# Recognizing a charged turn and its flanking strands on complement C1s

A protein surface with opposite charges side by side, and nonpolar groups just beyond them, poses an awkward chemical problem. A partner must replace the water around each charge with suitable polar groups while fitting closely against the rest. An antibody Fv met such a site on a CUB domain of human complement C1s. All structures and binding outcomes here were computed predictions, not measurements.

Target sequence: CSGDVFTALIGEIASPNYPKPYPENSRCEYQIRLEKGFQVVVTLRREDFDVEAADSAGNCLDSLVFVAGDRQFGPYCGHGFPGPLNIETKSNALDIIFQTDLTGQKKGWKLRYHGD

Starting Fv: VH: QVQLVQSGAEVKKPGASVKVSCKASGYTFTSPAIHWVRQAPGQGLEWMGTILPLVGRTNYAQKFQGRVSMTRDTSTSTVYMELSSLRYEDTAVYYCAREGGPDPNYPTKYGNIYFAYWGQGTLVTVSS VL: QSVLTQPASVSGSPGQSITISCTGTSSDIGRYGYVSWYQQHPGKAPKLMIYEDSKRASGVSSRFSGSKSGNTASLTISGLQAEDEADYYCFSDASDNNRVFGGGTKLTVL

In silico complex, binder last:
């Protein structure tokens, strides 16, 4: 689940096995690379996200993170996407990092993206 | 409560390197970005760069590109800033600063950047 | 090179209101750059006063307010007090390559 580079202006990315449970103890990395002049906009619906809930201190054990340069969105976890429907990254390049520990058994996530 | 505790003052000669540490506590170390900001005597604040502790990614101000290196050790919740080829004008107080959120005081989870928590500063003096 | 321009100094008497400006370009401040403001007393680390243009940081007096219009952000301090005498810096979180502080403004309370 690492090394994929998405260059299309519109696309869809999902966690491994989605909507079946994602694998434990994993690190998945996805790259979106658009031409300069576009920004990556991520759309993630609340119902298309179910990742192991945070611990009692609010720390995500499994997490979805978006990184655009030095700008980080998330980490996100829990039942239903806790972020906004649309994430404007202000960058033509986005790294998506999904990291899981030993116990995650949720369906995972599915997102759409487009160039704006 | 969030704390950033920096290493002590350093005196260095021109051409040497200095490595300043910033130990974080009171929050999940990998969640927010850590920035380094310096201030020469009588001067303003100067942003040096960012490290994202989760992924180890860095972004450096153009002025310092090639001379600065920022690293982290997640097992000790510590970030480091190393500045090489020191010059007299590098004499400054060096601060680490954490972005706001997510925490009870600054609950944002978006990529907005502001410096909610600051270390105490580390004076680095470059003299012959 | 991105530059956030602040006046070098401002002054006011106790009880007055003053405003410190921070001006950049549309790529520095503009529509989607968020501005934050920092107070620094001599020998101390900077302290966050205002974030996301107008939100007060935890524990900051309601005498401090922030606003943004066009390419200019403003920090307003009402009811000036002696302890407000400090240096003030703005910062914009605009594009990745525009991470800069303003030059700073020294506030003197007369």
């Amino acid at each position: 689940c690492s090394g994929d580079v998405f260059t299309a202006l519109i696309g869809e990315i999902a966690s491994p096995n989605y909507p079946k449970p994602y694998p434990e103890n994993s690190r998945c990395e996805y790259q979106i690379r658009l031409e300069k002049g576009f920004q990556v906009v991520v759309t993630l619906r609340r119902e298309d996200f179910d990742v192991e809930a945070a611990d009692s201190a609010g720390n995500c054990l499994d997490s979805l993170v978006f990184v655009a340069g030095d700008r980080q969105f998330g980490p996100y976890c829990g039942h239903g996407f806790p972020g906004p429907l649309n994430i404007e990254t202000k960058s033509n390049a986005l790294d998506i990092i999904f990291q899981t520990d030993l116990t995650g058994q949720k369906k995972g996530w599915k997102l759409r993206y487009h160039g704006d | 409560q969030v704390q950033l505790v920096q290493s002590g003052a350093e005196v260095k000669k021109p051409g040497a390197s200095v490595k300043v540490s910033c130990k974080a506590s009171g929050y999940t170390f990998t969640s927010p970005a850590i920035h380094w900001v310096r201030q020469a005597p009588g001067q303003g604040l100067e942003w040096m760069g960012t490290i994202l502790p989760l992924v180890g990614r860095t972004n450096y101000a153009q002025k310092f590109q090639g001379r600065v290196s920022m690293t982290r050790d997640t097992s000790t919740s510590t970030v480091y800033m190393e500045l090489s080829s020191l010059r007299y004008e590098d004499t400054a107080v060096y601060y680490c600063a954490r972005e706001g959120g997510p925490d009870p005081n600054y609950p944002t989870k978006y990529g907005n950047i502001y410096f909610a928590y600051w270390g105490q500063g580390t004076l680095v003096t470059v003299s012959s | 090179q991105s530059v956030l321009t602040q006046p070098a100094s401002v002054s006011g008497s106790p009880g007055q209101s003053i405003t410190i400006s921070c001006t950049g370009t549309s790529s520095d401040i503009g529509r989607y750059g968020y501005v934050s403001w920092y107070q620094q007393h001599p020998g101390k680390a900077p302290k966050l006063m205002i974030y996301e243009d107008s939100k007060r940081a935890s524990g900051v007096s309601s005498r401090f307010s922030g606003s943004k219009s066009g390419n200019t952000a403003s920090l307003t301090i009402s009811g000036l007090q002696a302890e407000d005498e400090a240096d003030y810096y703005c910062f914009s979180d605009a594009s990745d390559n525009n991470r800069v502080f303003g030059g700073g403004t020294k506030l003197t309370v007369l």

Numbering is sequential along each chain. Antibody residues are marked heavy or light, and all others belong to the target.

At the outset, target Asp70 was surrounded by heavy Thr50, heavy Leu52, heavy Asn59 and light Arg99. Its neighbor Arg71 formed a salt bridge with light Asp93, and Asp95 formed one with heavy Arg57. Each candidate was built on the running best and compared with it.

## Around Arg71 and the adjoining strands

The first candidate combined heavy Ala33→Gly in CDR-H1, heavy Leu54→Ile in CDR-H2, and heavy Tyr110→Phe and heavy Gly111→Met in CDR-H3. Its predicted interaction with the target was strengthened, and it became the running best. The pose shifted, taking the ring at heavy 110 from Gly83 and Pro84 to Arg71, Phe73, Thr89 and Lys90. Heavy Met111 kept the backbone hydrogen bond to Arg71, heavy Ile54 only grazed Val65, and heavy 33 still made no steady contact. No single replacement could be credited.

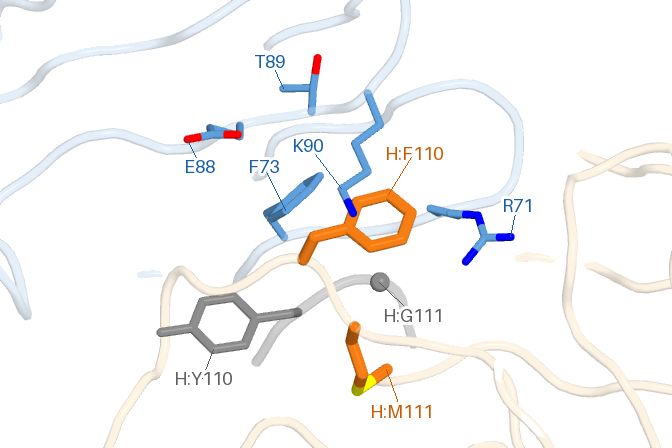
Heavy Tyr110→Phe and Gly111→Met near target Arg71, Phe73 and Lys90, with the old binder overlaid on the new pose, old side chains gray, new ones orange and target residues blue. Throughout, dashed lines are the polar contacts of just the one model drawn; a bond that most other predictions lack is treated as absent in the text.

All told, a candidate with heavy Arg57→Tyr in CDR-H2, heavy Lys109→Val and heavy Phe110→Tyr was predicted to bind more weakly. Heavy Val109 gained packing against Ile87 and Glu88, and heavy Tyr110 hydrogen-bonded to Arg71. Heavy Tyr57, however, offered Asp95 only a neutral hydrogen bond in place of a salt bridge, one plausible cost.

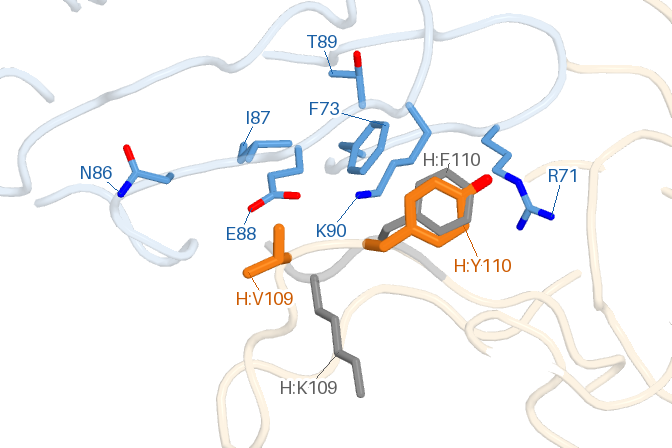
Heavy Phe110→Tyr and Lys109→Val beside target Arg71, Ile87, Glu88 and Lys90.

Heavy Thr28→Ser, heavy Thr50→Lys, heavy Ile113→Met and light Asp96→Trp together performed worse than the running best in the model. Heavy Lys50 reached the backbone of Asp70, but heavy Ser28 lost a hydrogen bond to Asn59. Arg71 lost both its packing with heavy 113 and its salt bridge with light 96, in CDR-L3. Stripping partners from this arginine may have contributed.

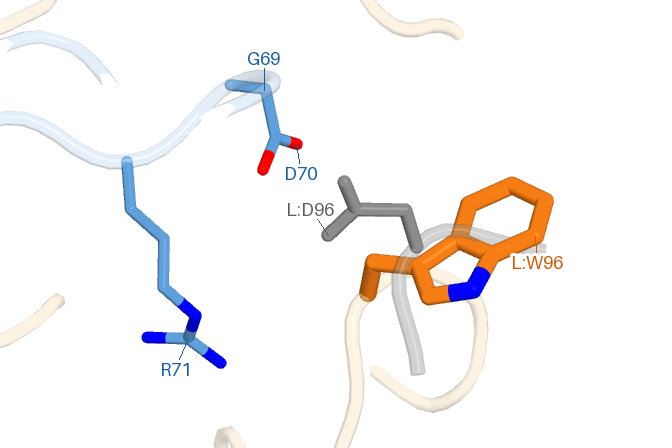
Light Asp96→Trp near target Gly69, Asp70 and Arg71.

Where heavy Phe110→Tyr was made alone, predicted affinity was preserved, and phenylalanine stayed. In a shifted pose, the tyrosine hydrogen-bonded to Glu88 and lay against Glu88 and Lys90. Either ring apparently served, which suggested that the earlier changes in outcome did not rest on this hydroxyl alone.

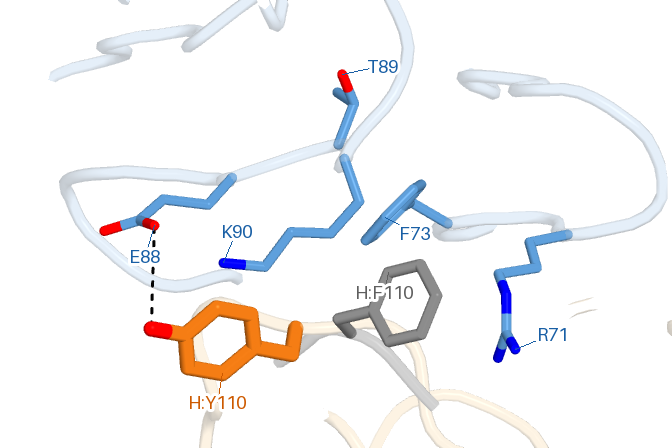
Heavy Phe110→Tyr among target Arg71, Phe73, Glu88, Thr89 and Lys90.

## The heavy-chain loops near Gln72 and Tyr76

The computed outcome of heavy Pro107→Ala, in CDR-H3, was a loss. The proline had packed against Pro82 and made a backbone hydrogen bond to Tyr76, whereas alanine held no steady contact and the pose moved. Since proline restricts backbone rotation, it may have helped shape the loop.

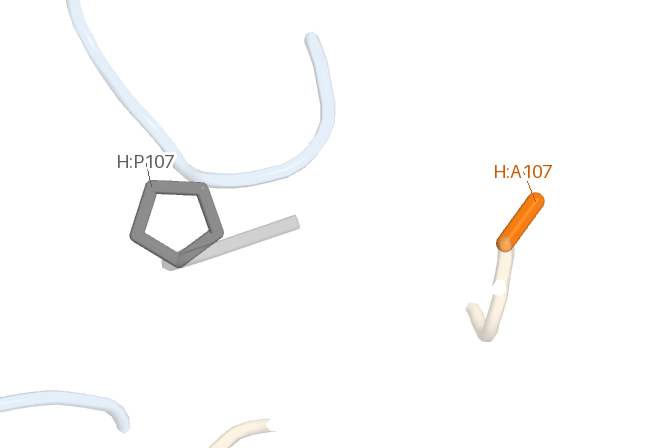
Heavy Pro107→Ala, with the old binder overlaid on the new pose and no target residue near enough to draw.

With heavy Thr30→Val, heavy Ile54→Leu, heavy Asn112→Gly and light Asp93→Leu, the modeled interaction was greatly weakened. Heavy Leu54 regained packing on Val65, but heavy 30 lost its backbone hydrogen bond to Gln72, and heavy 112 its slight touch on Arg71. Light Leu93 could not sustain the salt bridge to Arg71, a likely penalty, though the pose also changed.

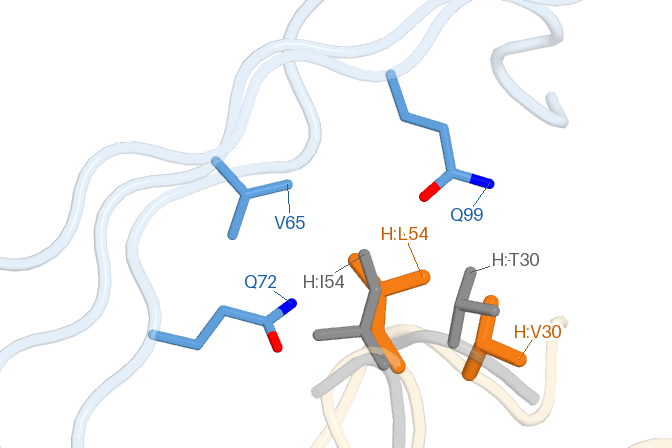
Heavy Ile54→Leu and Thr30→Val near target Val65, Gln72 and Gln99.

Taken together, heavy Arg57→Ser, heavy Pro107→Leu, light Ser95→Asn and light Asp96→Glu gave far weaker predicted binding. Serine was too short to keep the arginine's hold on Val67 and Asp95, and heavy Leu107 found no steady partner. Light Asn95 remained marginal, while light Glu96 lost the bridge to Arg71 yet stayed near the like-charged Asp70. These costs could not be separated.

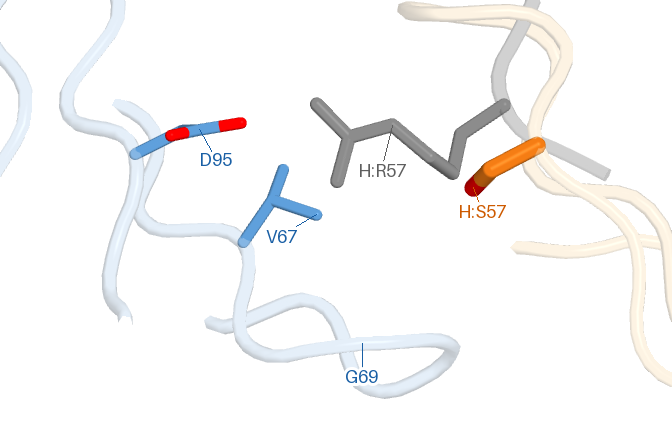
Heavy Arg57→Ser beside target Val67, Gly69 and Asp95.

The heavy Thr108→Ser candidate was computed to perform on par with the running best and was not kept. Packing against Tyr76, Phe81 and Ile87 gave way to a faint touch on Pro84. New contacts in the shifted pose, including backbone pairing of heavy Lys109 with Glu88, may have compensated.

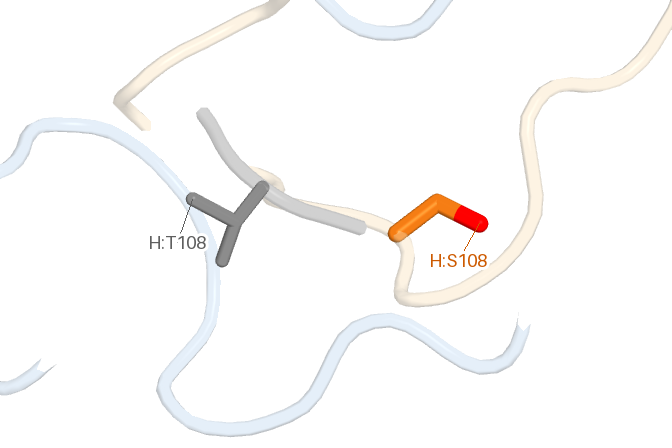
Heavy Thr108→Ser, with the old binder overlaid on the new pose and no target residue within drawing range.

With heavy Ser31→Leu in CDR-H1, predicted affinity slipped. The serine had only brushed Gln72, while leucine made a backbone hydrogen bond to it and packed against Pro75. CDR-H3, however, lost packing on Tyr76, Phe81 and Pro82, so the local gain may have come at another loop's expense.

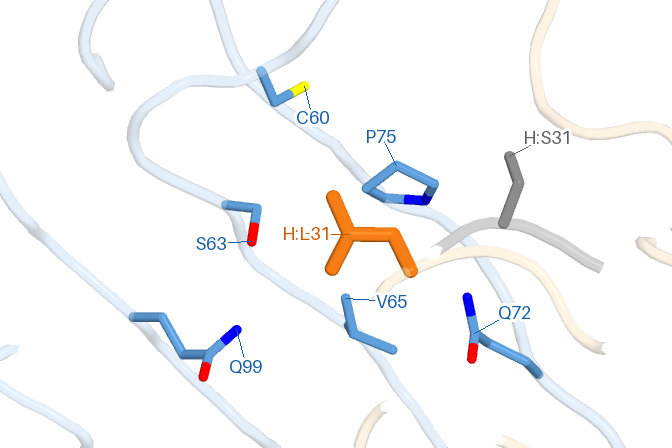
Heavy Ser31→Leu near target Val65, Gln72 and Pro75.

For heavy Thr108→Val, the modeled outcome was a loss. Like serine, valine gave up Tyr76, Phe81 and Ile87 and merely grazed Pro84, but no compensating contacts appeared. Threonine and serine share a hydroxyl that valine lacks, so this loop position may have preferred a polar side chain.

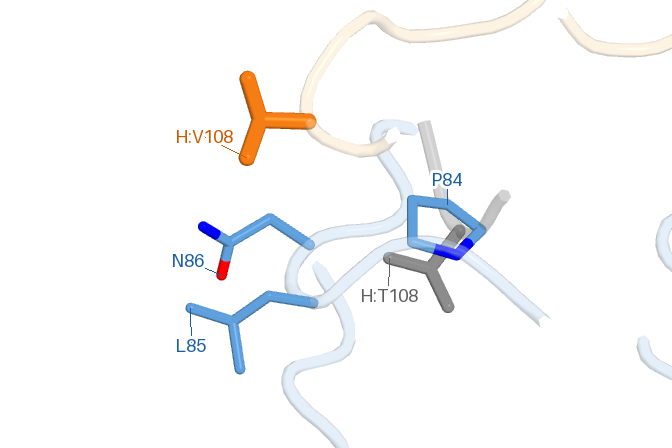
Heavy Thr108→Val near target Pro84, Leu85 and Asn86, with the old binder overlaid on the new pose.

## Asp70, Arg71 and Phe73

In the light Arg99→Gln candidate, the predicted interaction was weakened. This CDR-L3 replacement removed a positive charge close to Arg71, but reduced the salt bridge with Asp70 to a hydrogen bond. Heavy Asn59 also lost its bond to Asp70. Pairing the carboxylate apparently mattered more than relieving the repulsion.

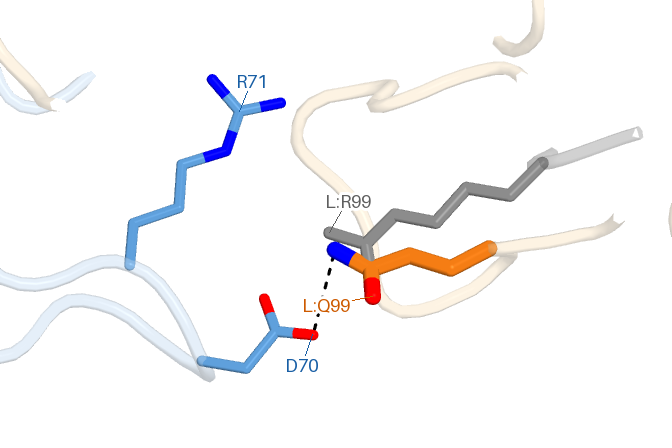
Light Arg99→Gln beside target Asp70 and Arg71.

Overall, the heavy Phe110→Gln candidate was expected to bind more weakly. Glutamine kept none of the ring's contacts with Arg71, Phe73, Thr89 and Lys90, and the pose shifted. Given that tyrosine was tolerated, this patch seemed to need a broad aromatic face, which can rest against both another ring and long basic side chains.

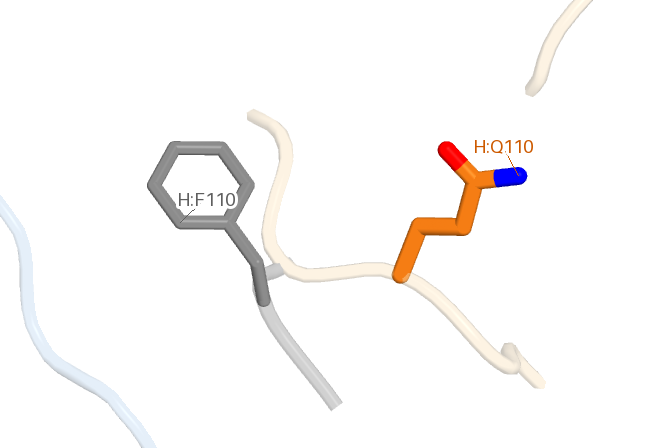
Heavy Phe110→Gln, with the old binder overlaid on the new pose and no target residue close enough to show.

## From Gln72 to the loop at Pro82

Heavy Pro32→Ala, in CDR-H1, performed better than the running best in the prediction and took its place. The proline had made no steady contact, and alanine only skimmed Gln72, so the effect was probably indirect. Heavy Ser31 now packed on Pro75 and heavy Ile54 engaged Arg27 and Ile97, while heavy Pro107 left Tyr76 and Pro82. Similar changes had accompanied weaker candidates, so the contacts did not fully explain the gain.

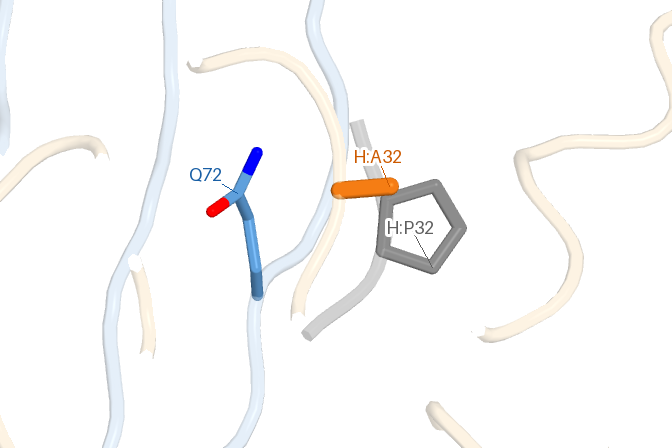
Heavy Pro32→Ala near target Gln72.

Where heavy Thr28→Ser, heavy Pro102→Phe and light Asp96→Glu were made together, predicted affinity climbed, and all were carried forward. In CDR-H3, heavy Pro102 had packed only on Gly74, but phenylalanine also covered Tyr76, Pro82 and Gly83. Light Glu96 traded the Arg71 salt bridge for packing on Gly69 and Asp70 and a hydrogen bond to the Asp70 backbone. Heavy 28 stayed marginal at Asn59. The wider ring contact was a plausible contributor, though it was never tested alone.

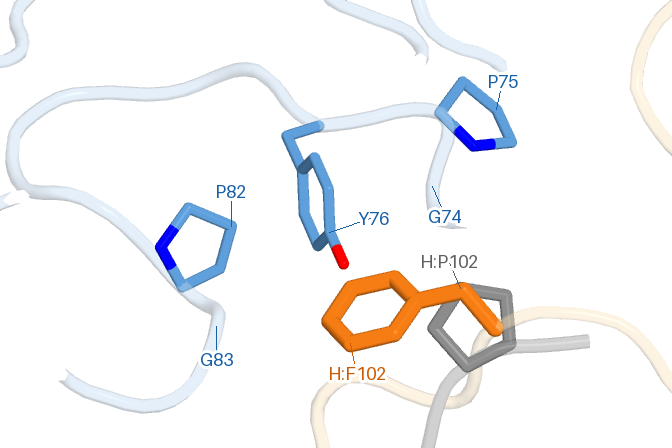
Heavy Pro102→Phe against target Gly74, Tyr76, Pro82 and Gly83.

Heavy Pro104→Lys brought no change in modeled engagement and was not adopted. Both side chains only brushed Pro82, suggesting that this CDR-H3 position lay at a tolerant edge of the interface.

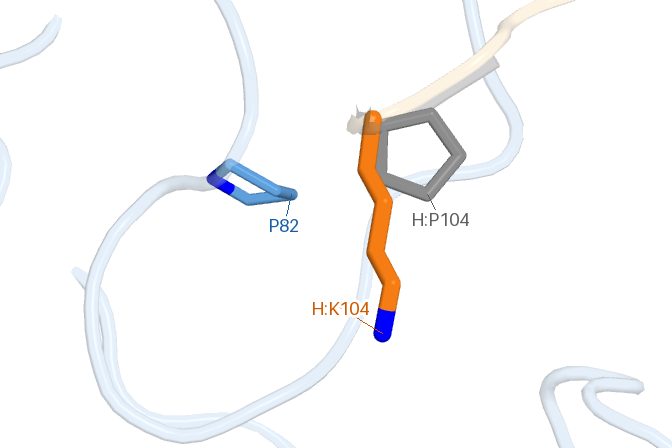
Heavy Pro104→Lys near target Pro82.

## The assembled interface

The best design overall carried heavy Thr28→Ser, Pro32→Ala, Ala33→Gly, Leu54→Ile, Pro102→Phe, Tyr110→Phe and Gly111→Met, together with light Asp96→Glu. It was predicted to bind far better than the starting Fv, with a confidently modeled interface.

Final Fv: VH: QVQLVQSGAEVKKPGASVKVSCKASGYSFTSAGIHWVRQAPGQGLEWMGTILPIVGRTNYAQKFQGRVSMTRDTSTSTVYMELSSLRYEDTAVYYCAREGGFDPNYPTKFMNIYFAYWGQGTLVTVSS VL: QSVLTQPASVSGSPGQSITISCTGTSSDIGRYGYVSWYQQHPGKAPKLMIYEDSKRASGVSSRFSGSKSGNTASLTISGLQAEDEADYYCFSDASENNRVFGGGTKLTVL

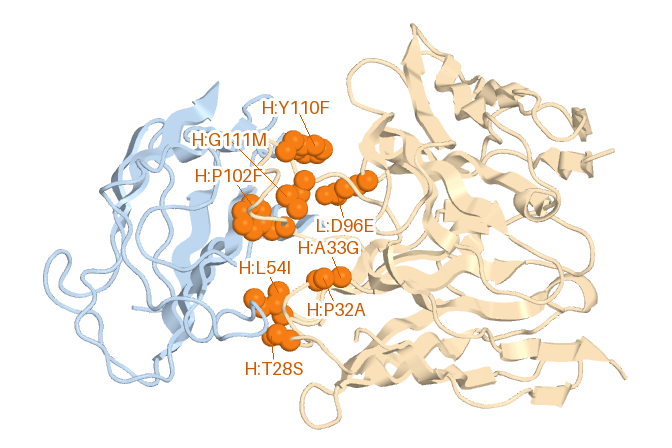
The final complex, with the target pale blue, the binder pale orange and side chains that differ from the start as orange spheres.

The predictions favored a charged partner for each key target charge: light Arg99 for Asp70 and, on evidence from combined replacements, heavy Arg57 for Asp95 and light Asp93 for Arg71. Beside these, they favored an aromatic ring at heavy 110 over Arg71, Phe73, Thr89 and Lys90 and, less certainly, another at heavy 102 over Gly74, Tyr76, Pro82 and Gly83. Backbone hydrogen bonds from heavy 30, 31, 54, 109 and 111 to Gln72, Arg27, Glu88 and Arg71 completed the modeled fit.

Within the loops, the predictions favored serine at heavy 31, alanine at heavy 32, proline at heavy 107 and a small hydroxyl-bearing residue at heavy 108. They disfavored neutralizing the partners of those key charges, giving up the ring at heavy 110, and placing leucine at heavy 31 or valine at heavy 108.